Side-chain changes in a minibinder against a DinB-like protein from Flammeovirga

The target was a DinB-like domain-containing protein from Flammeovirga, and the sequence used may represent one domain of it.

Target sequence: MNHQVTHSAIELCAQLNDLLSQISDDQFSAPLPLFSGSSIGQHTRHIVEFYQCLILSVKQREKVCYEDRQRSLPLESDRSYASQQLEELQQQLTIVGDYPSEITLLVKDFDDQLVSKDWESASTVTREIHYCNEHTVHHLAIIKVGLKHYFPEVQLNEIFGVAKSTFAYRKGK

Starting binder, 66 residues: SMSESDIKFFESLLELLADELEENPFMTEEEVKEKADKLIELIDKFKNGEITRDEIRKEFKDFLLQ

Structure prediction before any mutation:
């Protein structure tokens, strides 16, 4: 298992959880005009659900299909529940290397005629954690823009949305 | 501060950023952060009266395409 990709995932979850600790429940669920009416909670839910989908599928030796991921509405509306799930993810990620590394990715797709076109690909747990990390980084970038405008009192680490510094810190101190 | 019209303008730029992030698989974490930071900078300059919407649209679009 690639320790850097897993440590990056844990760091990104920790950065998001630190943000959640600084905002109110109302701020978490507020529809924000800069987000086209979506909320920090909705971005949080998307991040958490992707990691949960991967981890659960790996544990059960099922195909990974992000399009079929379980949706959990409390993740966007209940800040303390979202925080608890982020803490659980960080713990689950510390042991994700104990599972078989080879997996099947199932992609549900549509052509330009909206006809369903599913396909499968060989993948690895490491590759899919990297994908979830990239997905998370994109959401954190959008969240940062909204926070700086709407809630400037929130204290963000200068590396917010970047986790490679954790790897570099541990390797090249 | 920003009017409702100003907020819709920046909403459209954030959507452009989101689209670029989804469509460019070669972007590094640092590049993603730099693009978000640039938008934050432009919003701040706009609030301070230092830059116009037309200047922002051109500057940010050129920055995204680098």

The site on the target comprised a helical stretch from Glu134 to Tyr150 and two flanking loops, Pro33 to Ser36 and Glu158 to Ala163. The binder's first helix lay against the former loop and the helical stretch, while its second ran along the stretch and reached the latter loop. All structures and effects on binding described here came from a prediction model and were plausible estimates at best, with nothing measured. Each trial altered the current lead, initially the starting binder, and was compared with it.

In trial 1, the binder carrying p.Leu21Ile was predicted to bind more weakly. Leu21, in the first helix, had rested against target His138, and the variant had no reliable placement on the target. Isoleucine branches closer to the backbone than leucine, which may have suited the helix or the histidine less well.

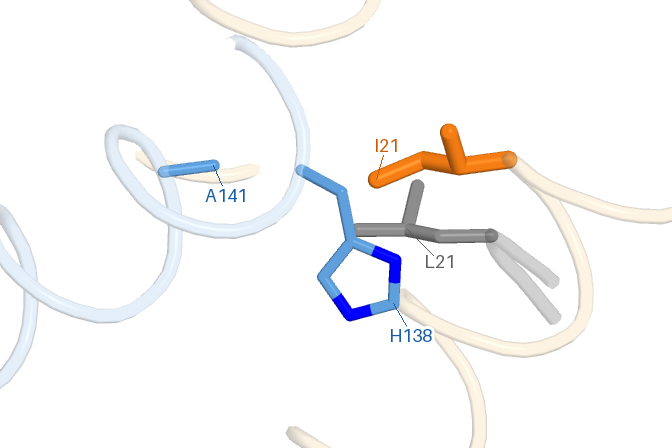
The p.Leu21Ile change near target His138 and Ala141, with the old side chain gray, the new one orange and target residues blue. These views use one predicted model apiece and draw its polar contacts as dashes; the text counts only contacts that most of the models share.

Trial 2 introduced p.Leu14Asp, and predicted binding became much weaker. Leu14, also in the first helix, had nestled among target Leu34, Phe35, Ile142 and Val145. No dependable complex emerged with aspartate, probably because a short, charged side chain was a poor replacement for leucine in this hydrophobic cluster.

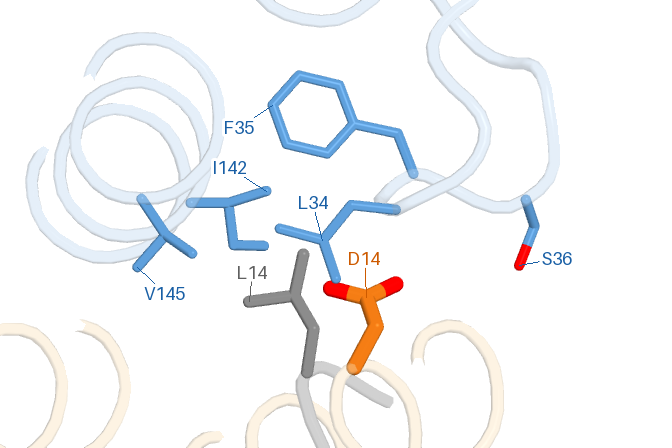
The p.Leu14Asp change with target Leu34, Phe35, Ser36, Ile142 and Val145.

With p.Glu11Gln, in trial 3, the binder was predicted to bind much more tightly. Glu11, in the first helix, had touched target Ser36 and hydrogen-bonded to it. Glutamine kept the touch but bonded instead to the backbone of target Pro33. Its neutral amide can donate a hydrogen bond to a backbone carbonyl, as a charged glutamate cannot, which may explain the gain. This variant became the current lead.

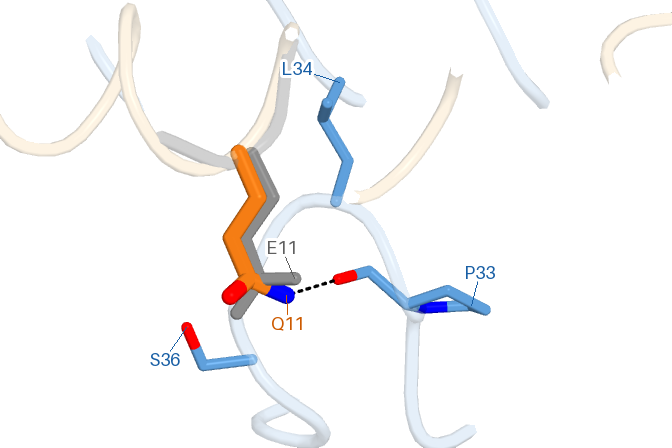
The p.Glu11Gln change with target Pro33, Leu34 and Ser36.

Trial 4 combined p.Leu14Phe + p.Ile40Val and was predicted to bind much more weakly. Leu14 had occupied the hydrophobic cluster, and Ile40, in the second helix, had lain against target Lys144, Val145 and Lys148. The variant could not be placed with confidence. Phenylalanine may have crowded the cluster, or valine may have fallen short of its partners, but the effects could not be separated.

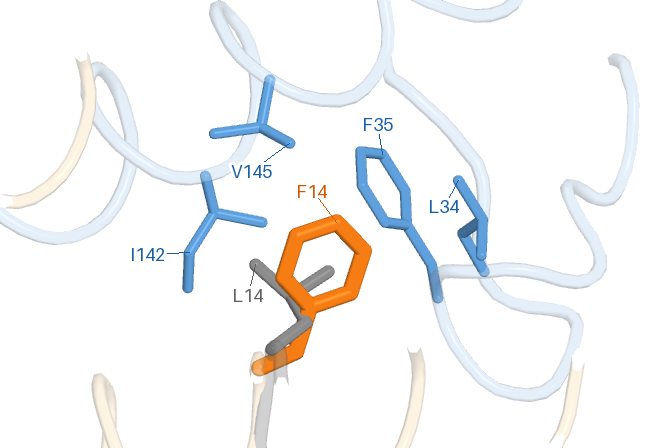
The p.Leu14Phe change with target Leu34, Phe35, Ile142 and Val145.

The change in trial 5, p.Glu15Tyr, gave much weaker predicted binding. Glu15, in the first helix, had hydrogen-bonded to target Ser36, whereas tyrosine made no lasting contact. The missing bond may have contributed, although a bulky ring beside the loop could also have been unfavorable.

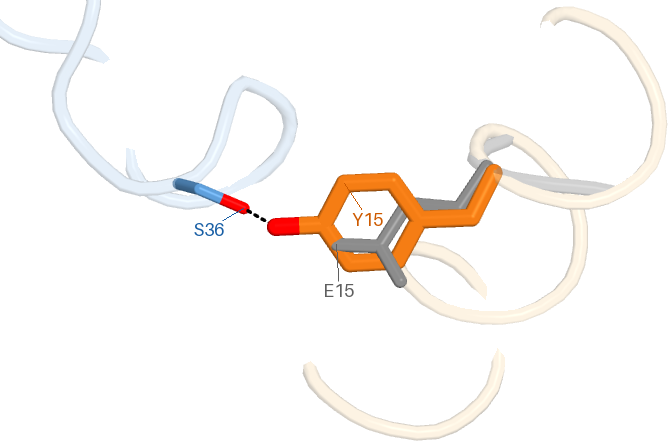
The p.Glu15Tyr change with target Ser36.

In trial 6, p.Asp37Gln produced a binder expected to bind much more weakly. Asp37, in the second helix, had formed a salt bridge with target Lys144, which glutamine merely grazed. Binder Lys33 also no longer sat close to that lysine, but any relief of repulsion apparently did not make up for the lost charge pair.

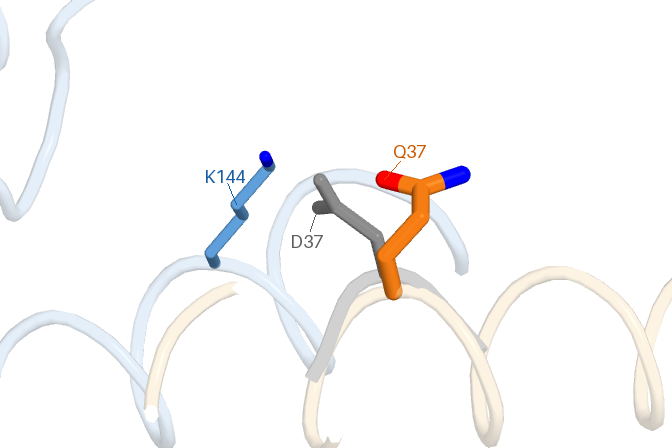
The p.Asp37Gln change with target Lys144.

Trial 7 tested p.Glu30Met, which was predicted to bind more tightly. Glu30, early in the second helix, had touched target Val162 and Lys164, while methionine touched only the valine. A nonpolar side chain plausibly made a better neighbor for valine than a carboxylate did. The change joined Gln11 in the current lead.

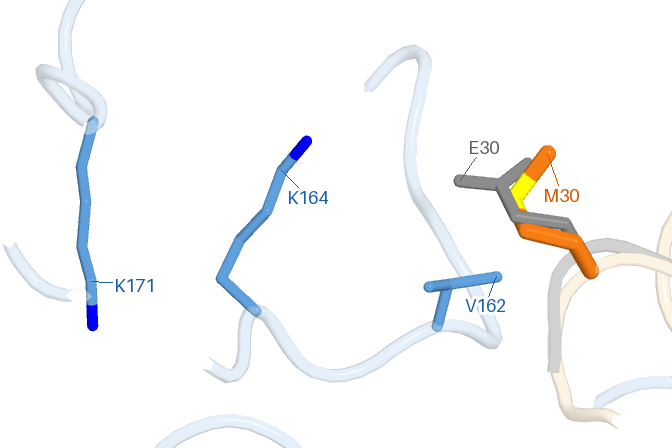
The p.Glu30Met change with target Val162, Lys164 and Lys171.

With p.Glu34Gln, in trial 8, predicted binding was essentially unchanged. Neither side chain at this second-helix position held a contact with the target, so its charge seemed to matter little. The change was not retained.

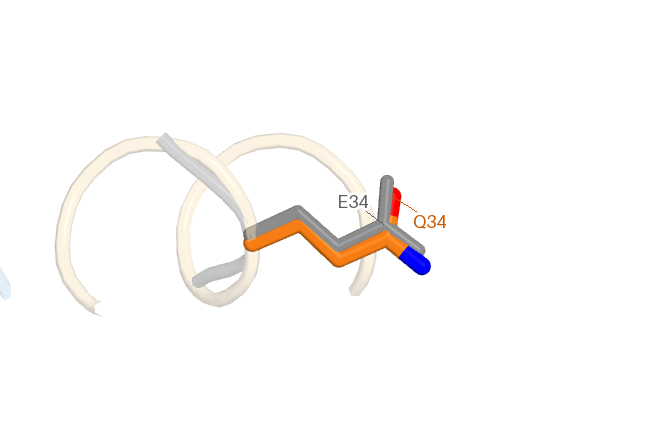
The p.Glu34Gln change, with no target residue near enough to be drawn.

The pair in trial 9, p.Leu21Ile + p.Leu39Pro, was predicted to bind much more weakly. Leu21 had met target His138 and Leu39 had met target Val145, but the variant had no trustworthy binding position. Isoleucine had already been unfavorable alone, and proline, which lacks a backbone amide hydrogen, may have added to the loss by disrupting the second helix.

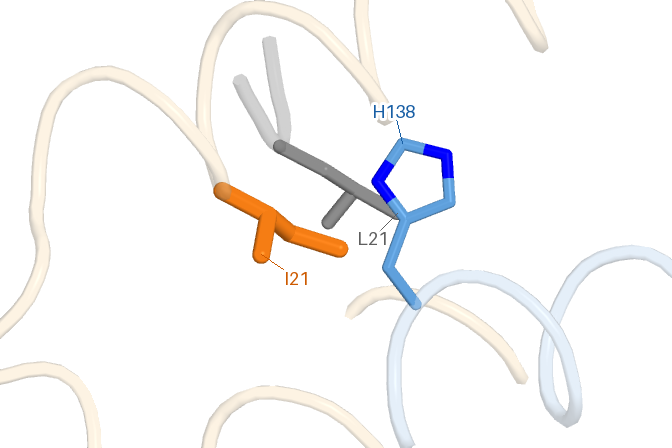
The p.Leu21Ile change with target His138.

Trial 10 brought together p.Ala18Lys + p.Glu29Gln, and the binder was predicted to bind more tightly. In the first helix, Ala18 had scarcely reached target Ile142, whereas lysine lay against it, presumably through its long aliphatic stem. In the second, Gln29 kept the glutamate's contacts with target Val137, Val162 and the Ala163 backbone, and added a hydrogen bond to target Glu134, where two acids might have repelled.

Meanwhile, binder Gln11 shifted from target Ser36 onto Pro33 and Leu34. Binder Glu15 lost its bond to Ser36, suggesting that this bond alone did not explain trial 5. Neither change could be credited individually, and both entered the current lead.

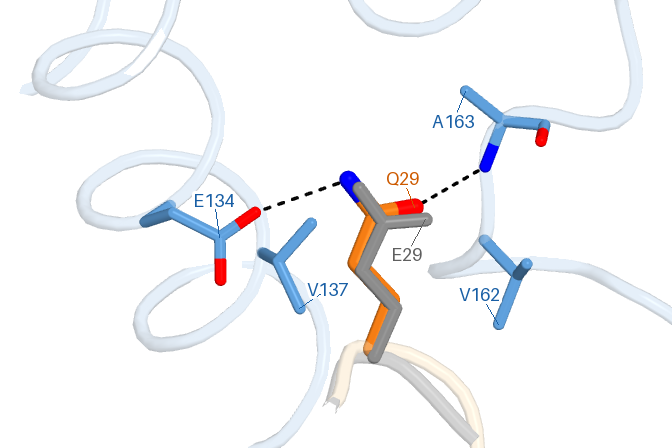
The p.Glu29Gln change with target Glu134, Val137, Val162 and Ala163.

In trial 11, p.Ala36Asp led to much weaker predicted binding. Binder Ala36, in the second helix, had sat against target Ala141. Aspartate kept that contact and gained a salt bridge with target Lys144, but binder Val32 lost touch with target His138. Fitting a larger, charged group where two alanines had met probably cost more than the salt bridge returned.

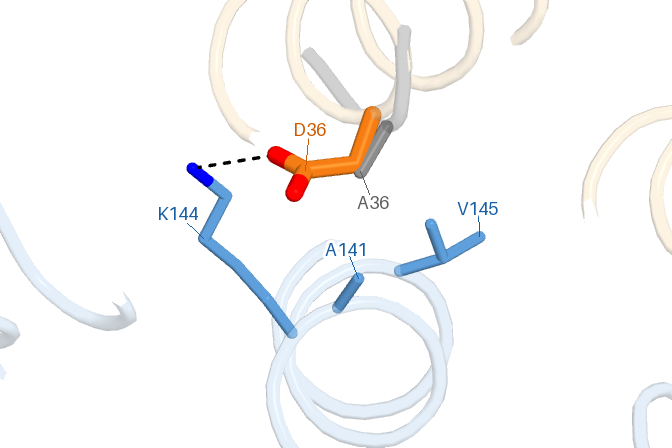
The p.Ala36Asp change with target Ala141, Lys144 and Val145.

Trial 12, p.Ile7Met + p.Leu21Met, was predicted to bind about as tightly as the current lead. Both first-helix methionines preserved the old contacts and reached further, Met7 from target Pro33 to Leu34 and Met21 from target His138 to Ile142. The wider contact brought no evident benefit, and neither change was kept.

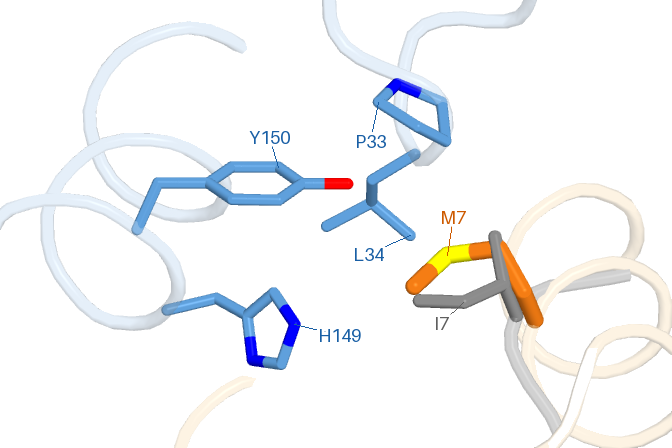
The p.Ile7Met change with target Pro33, Leu34, His149 and Tyr150.

The binder with p.Ile40Glu, in trial 13, was predicted to bind much more weakly. Isoleucine had covered target Val145 and touched Lys144 and Lys148. Glutamate might have paired with those lysines, yet it made no stable contact, and the binder adopted a different position. This suggested that the patch called for nonpolar packing more than for an opposite charge.

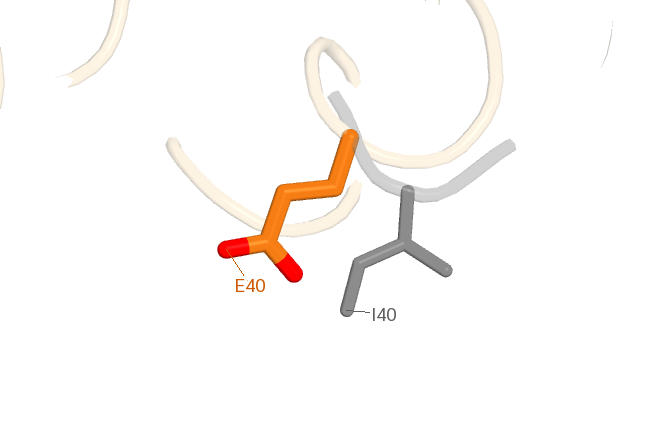
The p.Ile40Glu change, with the old binder laid onto the new pose and no target residue near enough to be drawn.

For p.Gln11Tyr + p.Ile40Trp, in trial 14, predicted binding was much weaker, and no convincing complex was obtained. Tyrosine replaced the amide bonded to the target Pro33 backbone, while tryptophan put a large ring system where isoleucine had fitted against target Lys144, Val145 and Lys148. Either or both could have been responsible.

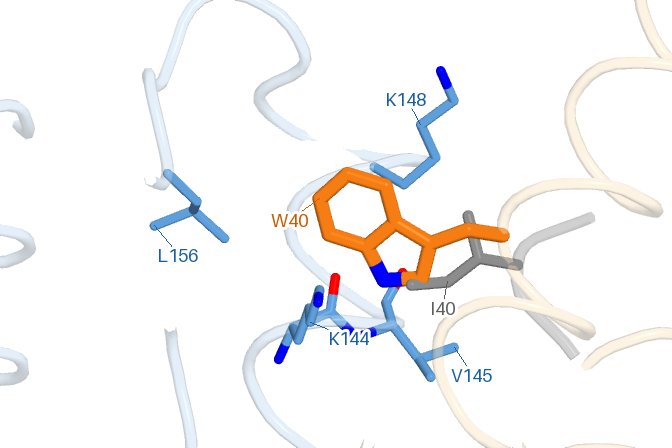
The p.Ile40Trp change with target Lys144, Val145, Lys148 and Leu156.

Trial 15 made the change p.Leu21Ser and was predicted to bind much more weakly. Serine still touched target His138 and even hydrogen-bonded to it, and binder Glu22 also came against the histidine. These polar contacts apparently could not replace leucine's larger nonpolar surface.

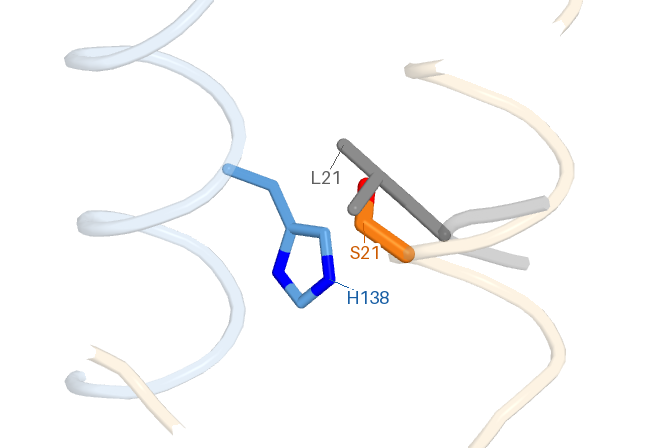
The p.Leu21Ser change with target His138.

In trial 16, p.Leu21Met + p.Asp44Asn made no appreciable difference to predicted binding. Methionine again added target Ile142 to the His138 contact, while position 44, in the second helix, had no consistent target partner as either acid or amide. The current lead stood.

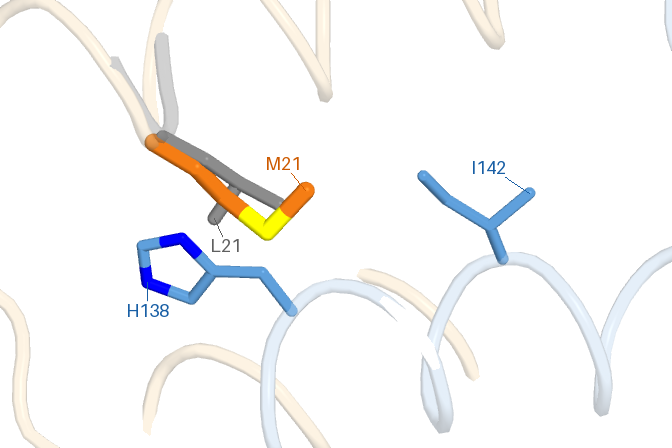
The p.Leu21Met change with target His138 and Ile142.

With p.Glu31Gln, trial 17 left predicted binding much as it was, and the change was set aside. Neither residue at this second-helix position engaged the target steadily. Binder Met30 lost its contact with target Val162 without evident penalty, so that contact may not have been the whole reason for the gain in trial 7.

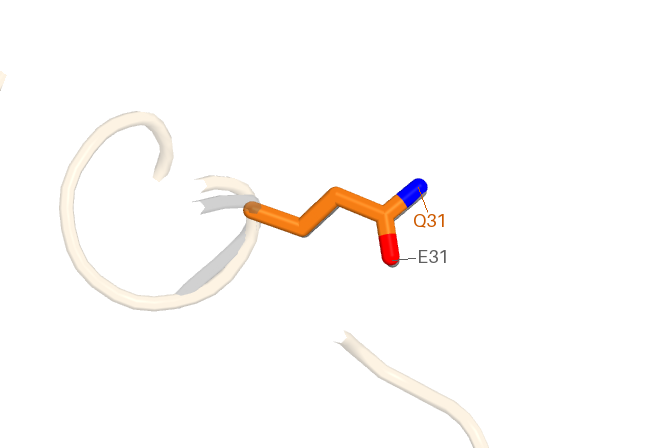
The p.Glu31Gln change, with no target residue near enough to be drawn.

Trial 18 applied p.Glu34Gln to the newer current lead, and predicted binding was again comparable. As before, neither glutamate nor glutamine maintained a target contact, and glutamate was retained.

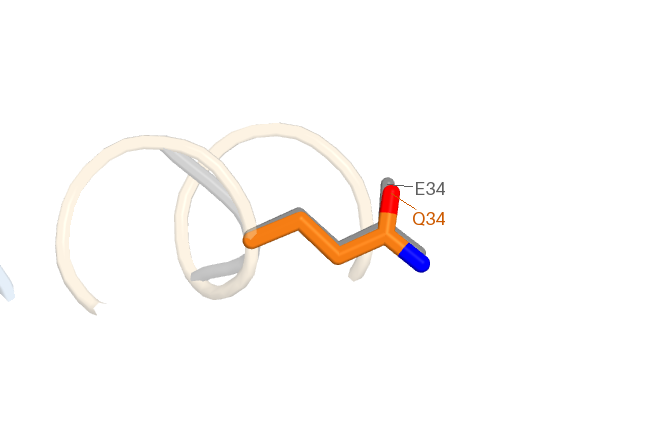
The p.Glu34Gln change, with no target residue close enough to appear.

In trial 19, p.Leu21Met alone was predicted to bind about as tightly as the current lead, and was not adopted. Methionine spanned target His138 and Ile142, while binder Gln11 lost its packing against target Pro33. Considered with isoleucine and serine, this suggested that position 21 suited a sizeable nonpolar side chain without a branch next to the backbone.

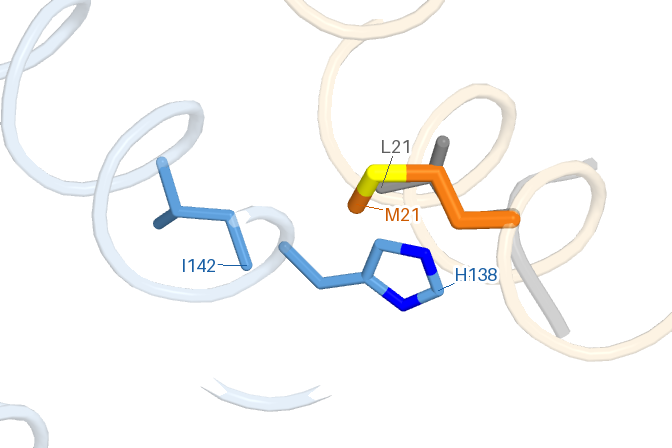
The p.Leu21Met change beside target His138 and Ile142.

The best design overall was the lead established in trial 10, carrying p.Glu11Gln + p.Ala18Lys + p.Glu29Gln + p.Glu30Met. It had a confidently modelled interface and was predicted to bind much more tightly than the starting binder.

Final sequence: SMSESDIKFFQSLLELLKDELEENPFMTQMEVKEKADKLIELIDKFKNGEITRDEIRKEFKDFLLQ

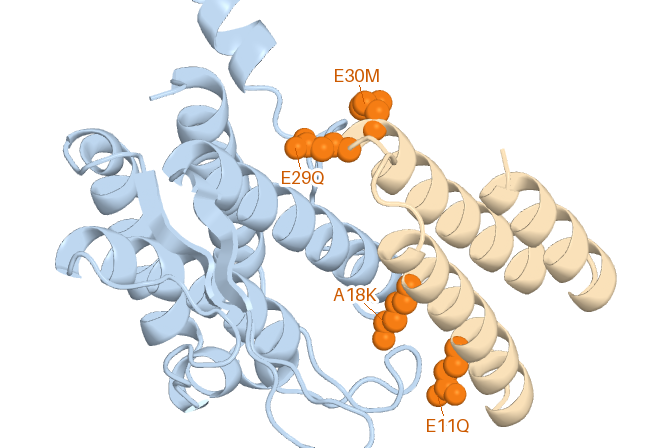
The whole final complex, with the target pale blue, the binder pale orange and side chains that differ from the start as orange spheres.

For this target, the predictions favored a closely fitted nonpolar center: binder Leu14 against target Leu34, Phe35 and Val145, leucine or methionine at binder position 21 against target His138, a small Ala36 opposite target Ala141, and Ile40 over target Val145 and its neighboring lysines. Around it, they favored an amide at binder position 11 for the target Pro33 backbone, an acid at 37 for target Lys144, and methionine at 30 near target Val162. Binder Lys18 and Gln29, reaching target Ile142 and Glu134, were supported only as a pair, and removing the charge at binder positions 31, 34 or 44 made little difference.

The predictions argued against acids at binder positions 14, 36 and 40, serine or isoleucine at 21, and tyrosine at 15. Aromatic rings at 11, 14 and 40, valine at 40 and proline at 39 were also suspect, although each was tested only alongside another change. A new hydrogen bond or salt bridge was not favored when it came at the expense of the nonpolar fit.